# Substitutions in a minibinder against thiosulfate sulfurtransferase

The target was thiosulfate sulfurtransferase from Candidatus Thermofonsia Clade 3 bacterium.

Target sequence: MRTGDQVMAALGAPVKLVDVRSPQEFSGEQSRAKRFGHIPGAVNVPRASLVAPDGTLLPPEALREKFAQVGIDGRAPEIVTYCNAGVSASFGLLALRVAGFANSAVYDGSWKDWGNDDRRPIA

Starting binder: QKYKYKLYEAEINDEKKNKTYHAFFALPDDPNRTLFLVLRYEDGDQSKTFTITVSKDGEPVVEVDEDHGLTKEELEKLIKRFLKIVKLQ

In silico complex, binder last:
């Protein structure tokens, strides 16, 4: 579990931020907070991309491939997921753990915390 | 090789402690694979999220994230409830 201050201190550090919001929210076309965009350095792995059409979670090998496509492999130091309010980020945590990424956590405040705080940078 | 993980979402209540956990868990179709449970609960103005895993290489081994924020009693009750749910699957 990570706070907004911890995420702020980690910007530019070898921590991988995973935004599980929609591509439109990541790009800044849509926002559930007053500001638009994403946390600097974050990569986008939408929650919907982690689920097969039959509603099951993608198998571990496919999950690892999804994460590898955004630069997350077995050498990632720490991975922190976020979404709008923390619920989908918890689902992202489940997917990371099934994929074998043990050093992973959730930014529970997510975009609702970050995107509404004018002190926080946005990309 | 493909293994399917059925997704489940559930509430787990600890009425004595007035806590309700929102749980996501993935059950593999191979009973010998590790089970994963992610729990989220409200703690004042914040939410906390942590993971429980159960390895089944012979005798079950339960592992829990260190920063769960629960007392030993709360955690033991929660693990007991989860193991009961899994055995019914």
């Amino acid at each position: 579990m990570r706070t907004g201050d911890q995420v702020m201190a980690a910007l530019g550090a070898p921590v991988k931020l995973v935004d599980v919001r929609s591509p439109q929210e990541f790009s800044g076309e849509q926002s559930r907070a007053k500001r638009f965009g994403h946390i600097p350095g974050a990569v986008n792995v939408p929650r919907a991309s982690l689920v097969a059409p039959d509603g099951t979670l993608l198998p571990p090998e496919a999950l690892r491939e999804k994460f590898a496509q955004v630069g997350i492999d077995g050498r990632a130091p720490e991975i922190v997921t976020y979404c709008n309010a923390g619920v989908s980020a918890s689902f992202g945590l489940l997917a990371l753990r099934v994929a074998g990424f043990a050093n992973s956590a959730v930014y529970d405040g997510s975009w609702k915390d970050w995107g509404n705080d004018d002190r926080r940078p946005i990309a | 090789q493909k293994y399917k993980y059925k997704l489940y979402e559930a509430e787990i209540n600890d009425e004595k402690k007035n806590k309700t956990y929102h749980a996501f868990f993935a059950l593999p179709d191979d009973p010998n694979r590790t089970l994963f449970l992610v729990l989220r609960y409200e703690d004042g103005d914040q939410s906390k999220t942590f993971t429980i895993t159960v390895s089944k290489d012979g005798e079950p081994v339960v592992e829990v994230d260190e920063d769960h924020g629960l007392t030993k009693e709360e955690l033991e009750k929660l693990i007991k409830r989860f193991l009961k749910i899994v055995k019914l699957q």

All structures and outcomes here were computed, and none was measured in an assay.

## Step 1: Asparagine in place of Lys2

This substitution was predicted to be neutral for affinity. The binder's Lys2, in a loop, had no steady target contact. Asparagine rested against target Pro59 without evident benefit, and the starting design remained the template.

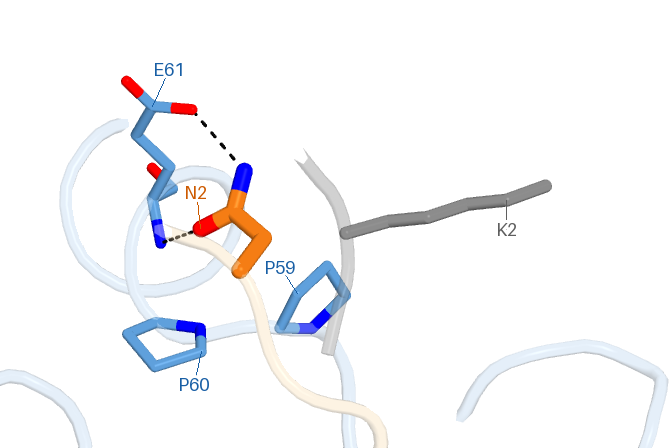
Asparagine in place of Lys2 near target Pro59, with the old side chain gray, the new one orange and target residues blue. Throughout, dashed lines are the polar contacts of just the one model drawn; a bond that most other predictions lack is treated as absent in the text.

## Step 2: Valine in place of Thr49

Following this substitution, the modelled complex was more stable. On binder strand 4, threonine had hydrogen-bonded to target Ser90 and Asp108 and packed against Ser90 and Val106. Valine, similar in shape but nonpolar, kept only the Val106 contact, suggesting that a hydrophobic fit mattered more here than the hydrogen bonds. Binder Glu66 also gained a hydrogen bond to the backbone of target Met1. This variant became the template.

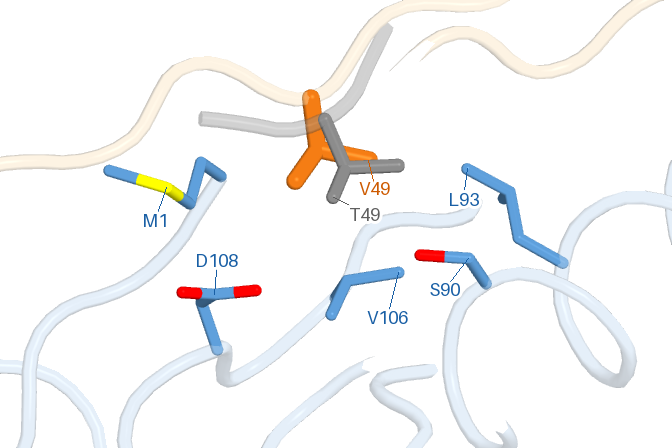
Valine in place of Thr49, with target Ser90, Val106 and Asp108.

## Step 3: Asparagine in place of Glu9

All told, this variant was expected to bind about as well as the template, and it was not kept. Glu9, on binder strand 1, had formed a salt bridge with target Arg47, whereas asparagine made no steady contact. The ion pair seemed dispensable.

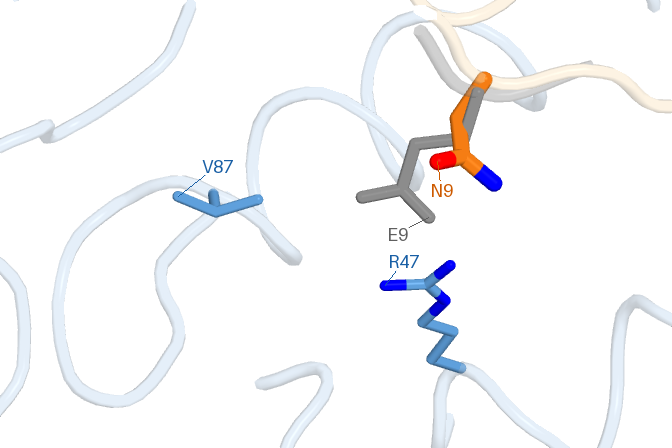
Asparagine in place of Glu9, with target Arg47 and Val87.

## Step 4: Arginine in place of Phe36

Arginine here appeared to impair predicted binding severely and was discarded. Like the phenylalanine on binder strand 3, it lay against target Arg97 and Val98. However, it replaced an aromatic face with a positive charge beside another arginine, which probably made the same contacts much less favorable.

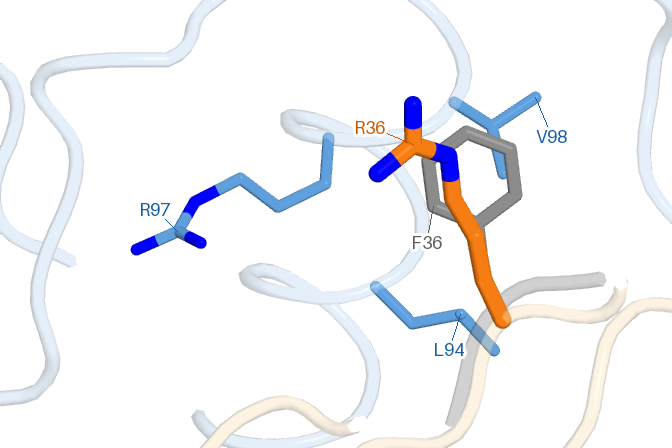
Arginine in place of Phe36, with target Leu94, Arg97 and Val98.

## Step 5: Proline in place of Ala26

This substitution greatly reduced predicted affinity and was dropped. Ala26, on binder strand 2, had packed against target Leu94, but the variant could not be placed reliably on the target. Proline lacks a backbone amide hydrogen and may have disrupted the sheet.

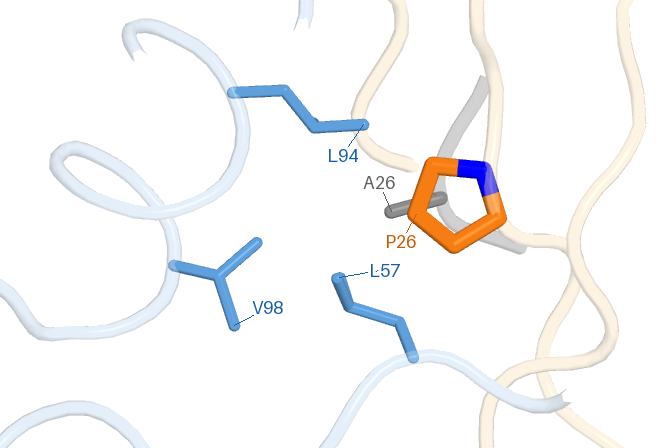
Proline in place of Ala26, with target Leu57, Leu94 and Val98.

## Step 6: Lysine in place of Ser47

Following this substitution, the computed complex was about equally stable, so the template stood. Serine, on binder strand 4, had hydrogen-bonded to target Asp108. Lysine formed a salt bridge with that residue and reached target Met1, so one polar partner apparently served as well as the other.

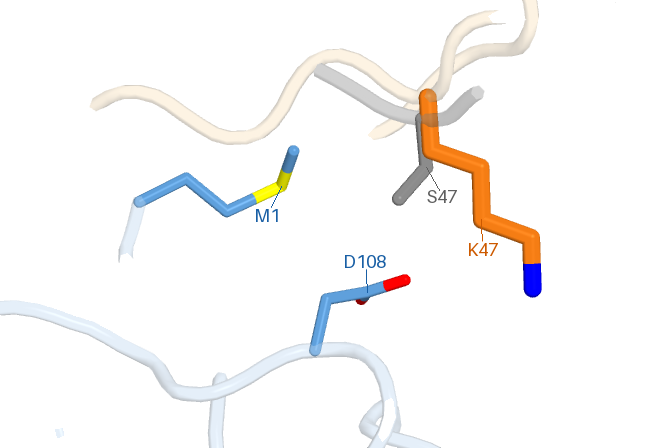
Lysine in place of Ser47, with target Met1 and Asp108.

## Step 7: Tryptophan in place of Thr51 and phenylalanine in place of Glu66

All told, this variant was predicted to bind far more weakly and was set aside. On binder strand 4, tryptophan added target Leu94 to threonine's contact with Arg97, while the loop phenylalanine lost glutamate's hydrogen bond to target Met1. Binder Phe36 and Asp65 both lost contact with Arg97. The bulky indole may have crowded that residue, but neither substitution was tested alone.

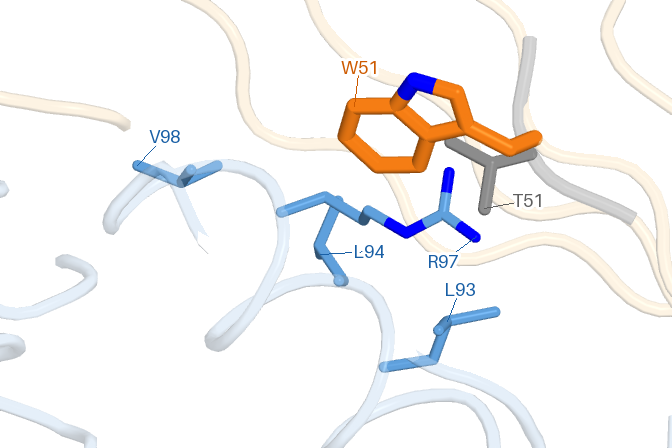
Tryptophan in place of Thr51, with target Leu93, Leu94 and Arg97.

## Step 8: Asparagine in place of Arg40

Asparagine here appeared to weaken modelled binding greatly and was not retained. Arg40, on binder strand 3, had formed a salt bridge with target Asp108. The shorter, neutral side chain instead hydrogen-bonded to target Ser90 and the Gly86 backbone, which apparently could not replace the charge pairing.

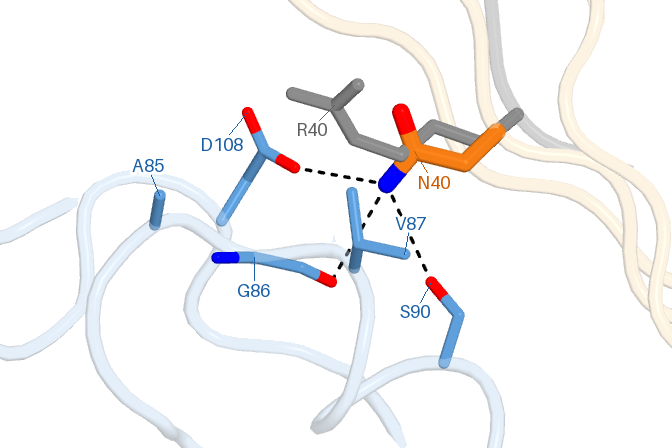
Asparagine in place of Arg40, with target Gly86, Ser90 and Asp108.

## Step 9: Alanine in place of Leu7

This substitution reduced predicted affinity and was discarded. From binder strand 1, leucine had reached target Val51, Thr56, Leu57 and Phe91. Alanine touched only Phe91, probably leaving this largely hydrophobic patch underfilled. The salt bridge from binder Lys4 to target Asp54 also disappeared.

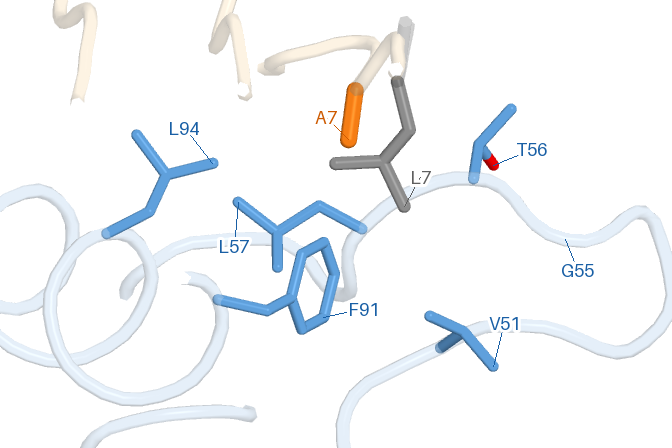
Alanine in place of Leu7, with target Val51, Thr56, Leu57 and Phe91.

## Step 10: Isoleucine in place of Tyr5 and methionine in place of Phe24

Following these substitutions, the predicted complex was less stable, and the template was unchanged. On binder strand 1, isoleucine kept the packing and backbone hydrogen bond with target Leu57 but lost Pro60 and Val98. On strand 2, methionine kept target Ser90 and Phe91 but lost Arg47 and Val87. Both covered less of the target than the rings had, although their separate costs were unresolved.

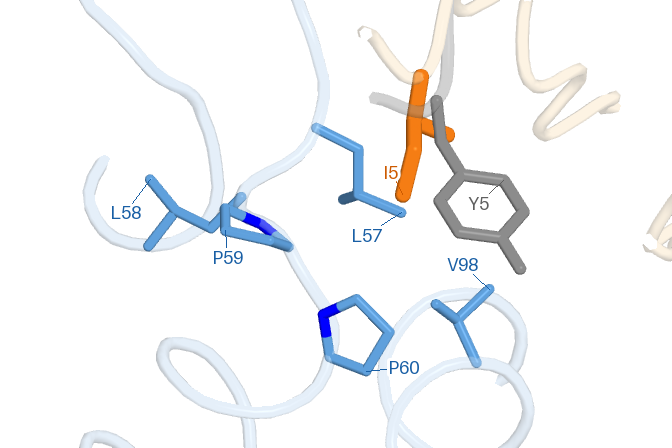
Isoleucine in place of Tyr5, with target Leu57, Pro60 and Val98.

## Step 11: Alanine in place of Leu37

All told, this variant was computed to bind more strongly, and it became the template. Both leucine and alanine, on binder strand 3, only grazed target Leu94, so the contacts did not explain the gain.

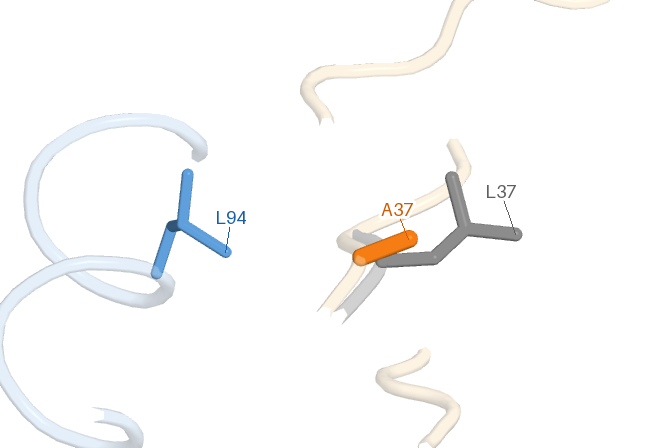
Alanine in place of Leu37, with target Leu94.

## Step 12: Proline in place of Phe36

Proline here appeared to impair predicted binding severely and was dropped. The binder's phenylalanine had packed against target Arg97 and Val98, whereas proline merely brushed Leu94 and Val98. Together with step 4, this suggested a need for the aromatic ring, though proline may also have distorted the strand.

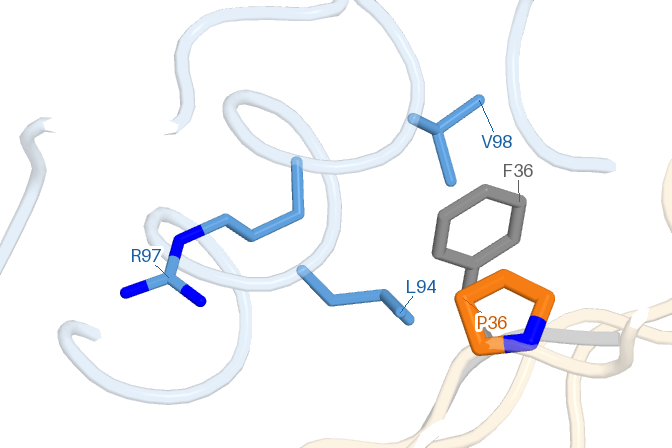
Proline in place of Phe36, with target Leu94, Arg97 and Val98.

## Step 13: Glutamate in place of Asp65

This substitution sharply reduced predicted affinity and was not kept. In this template, the binder's loop aspartate made only glancing contacts with target Met1, Arg97, Ser104 and Ala105. Glutamate, with the same charge and an extra methylene, hydrogen-bonded to the Met1 backbone. These contacts did not account for so large a loss.

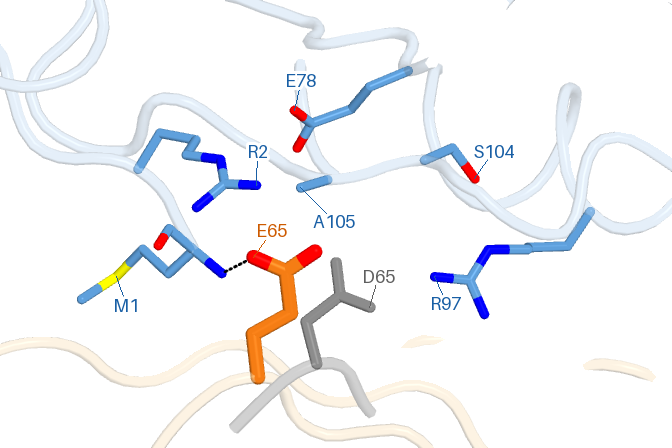
Glutamate in place of Asp65, with target Met1, Arg97, Ser104 and Ala105.

## Step 14: Glycine in place of Ala37

Following this substitution, the modelled complex was about as stable as before, and alanine was retained. Glycine likewise made only marginal contact with target Leu94, consistent with this binder side chain contributing little directly.

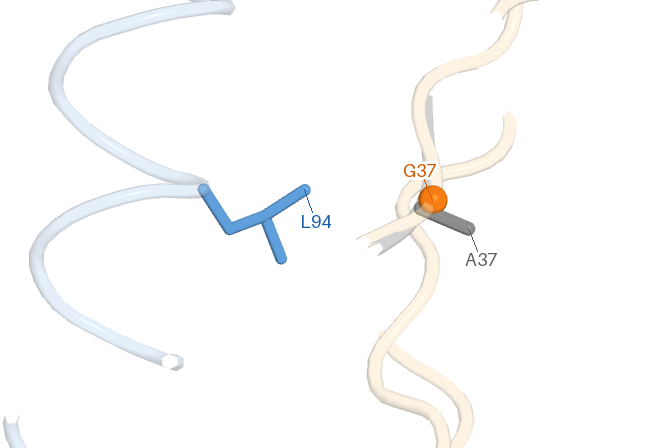
Glycine in place of Ala37, with target Leu94.

## Step 15: Asparagine in place of Lys2 and serine in place of Thr51

All told, this variant was predicted to bind much like the template, which stayed in place. Neither residue at binder position 2 contacted the target steadily. Serine kept threonine's hydrogen bond to target Arg97 but lost its packing against Leu93 and Arg97, suggesting that the methyl group was dispensable.

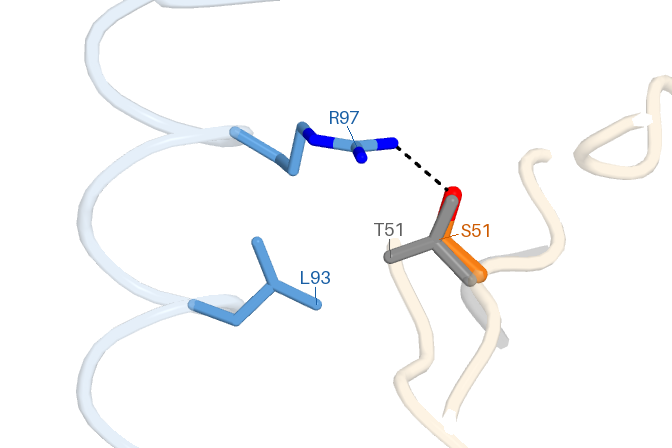
Serine in place of Thr51, with target Leu93 and Arg97.

## Step 16: Serine in place of Thr51 and asparagine in place of Glu63

This pair appeared to improve predicted binding, and both entered the template. Serine again kept only the hydrogen bond to target Arg97. Glu63, on binder strand 5, had skimmed Arg97, while asparagine made no steady contact. Binder Arg40 gained a hydrogen bond to the backbone of target Ala85. Comparison with step 15 hinted at a role for asparagine, but it was never tested alone.

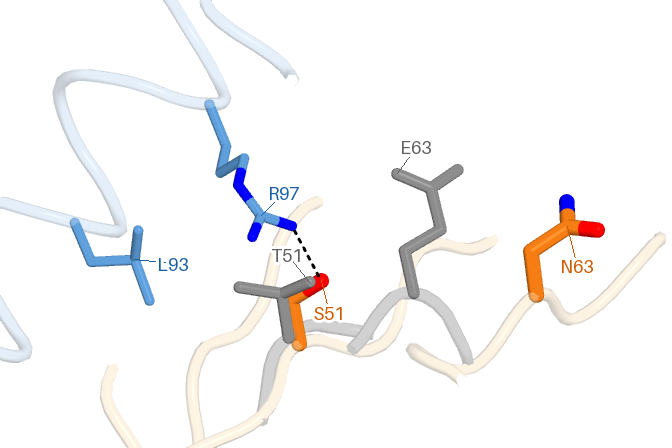
Serine in place of Thr51 and asparagine in place of Glu63, with target Leu93 and Arg97.

## Step 17: Glutamate in place of Asn13

This substitution was neutral for predicted affinity and was not carried forward. Neither residue, on binder strand 1, engaged the target steadily, which probably explained why the added charge mattered little.

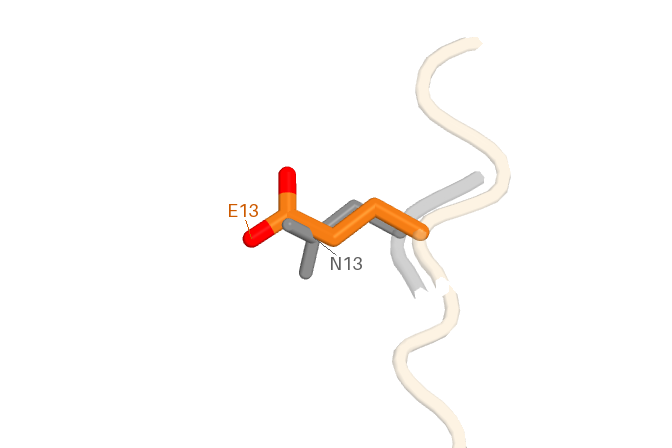
Glutamate in place of Asn13, with no target residue close enough to be drawn.

## Step 18: Asparagine in place of Lys2 and proline in place of Phe36

Following these substitutions, the computed complex was far less stable, and both were discarded. The binder's asparagine loosened the contact Lys2 now made with target Pro59, while proline touched target Val98 but lost Arg97. Proline was the likely cause, since on earlier templates it alone had been very damaging and asparagine alone neutral.

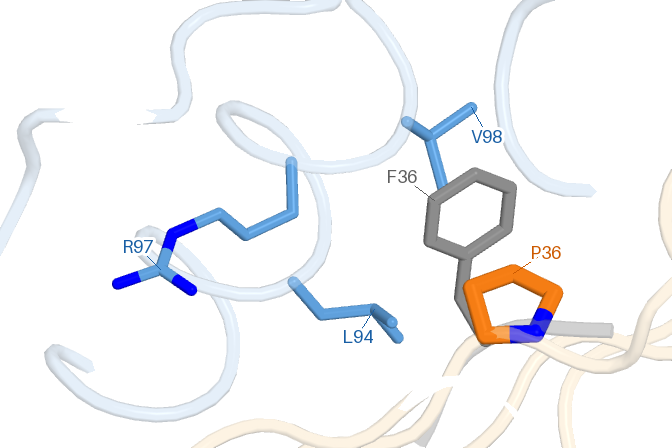
Proline in place of Phe36, with target Leu94, Arg97 and Val98.

## Step 19: Lysine in place of Val38

All told, this variant was expected to bind far more weakly and was dropped. Valine, on binder strand 3, had nestled against target Ser90, Leu93 and Leu94. With lysine, no dependable binding arrangement emerged, plausibly because a long, charged side chain could not be buried against those leucines.

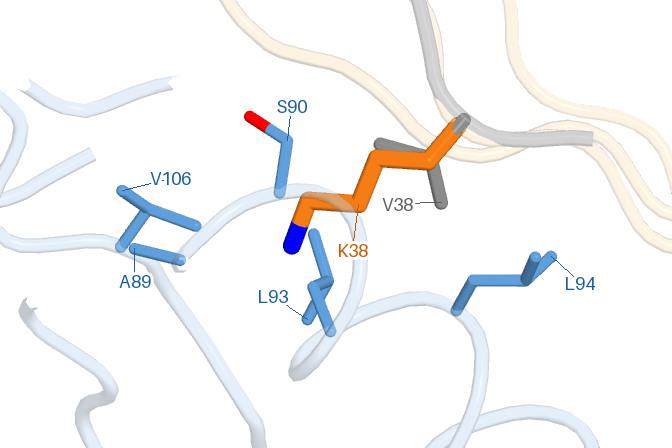
Lysine in place of Val38, with the variant laid onto the earlier design's pose near target Ser90, Leu93 and Leu94.

## The final design and the target's preferences

The best design was the template from step 16, carrying alanine in place of Leu37, valine in place of Thr49, serine in place of Thr51 and asparagine in place of Glu63. Its interface was modelled with confidence, and it was predicted to bind far more strongly than the starting design.

Final binder: QKYKYKLYEAEINDEKKNKTYHAFFALPDDPNRTLFAVLRYEDGDQSKVFSITVSKDGEPVVNVDEDHGLTKEELEKLIKRFLKIVKLQ

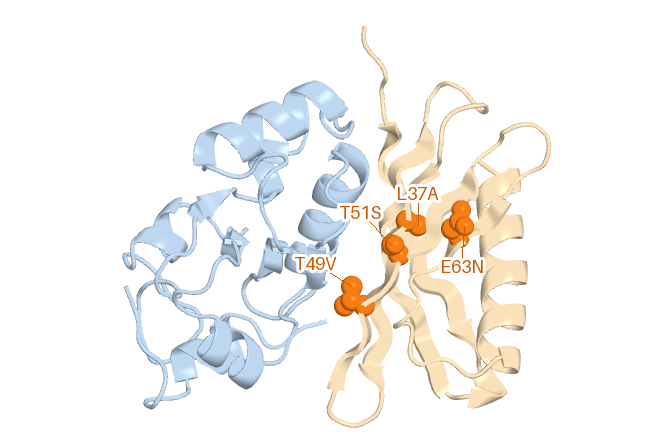
The final complex, with the target pale blue, the binder pale orange and side chains that differ from the start as orange spheres.

The predictions favored a nonpolar binder sheet laid over the target's helical stretch from Val87 to Val98 and its loop around Leu57. Binder Leu7 filled the patch beside target Leu57 and Phe91, and Phe36 covered target Arg97 and Val98. Compact hydrophobic residues suited binder positions 26 and 38, against target Leu94, and position 49, against target Val106. The rings of binder Tyr5 and Phe24 were favored as a pair.

Among polar contacts, the predictions favored binder Arg40 opposite target Asp108. They also favored a small hydroxyl residue at binder position 51 and aspartate over glutamate at 65, both of which engaged target Arg97 in the final model. Binder position 37 did best with a small residue, while positions 2, 9, 13 and 47 tolerated the polar replacements tried. The changes to avoid were proline at binder position 26 or 36, positive charge at 36 or 38, trimming Leu7 or Arg40, and introducing bulky aromatics at 51 and 66 together.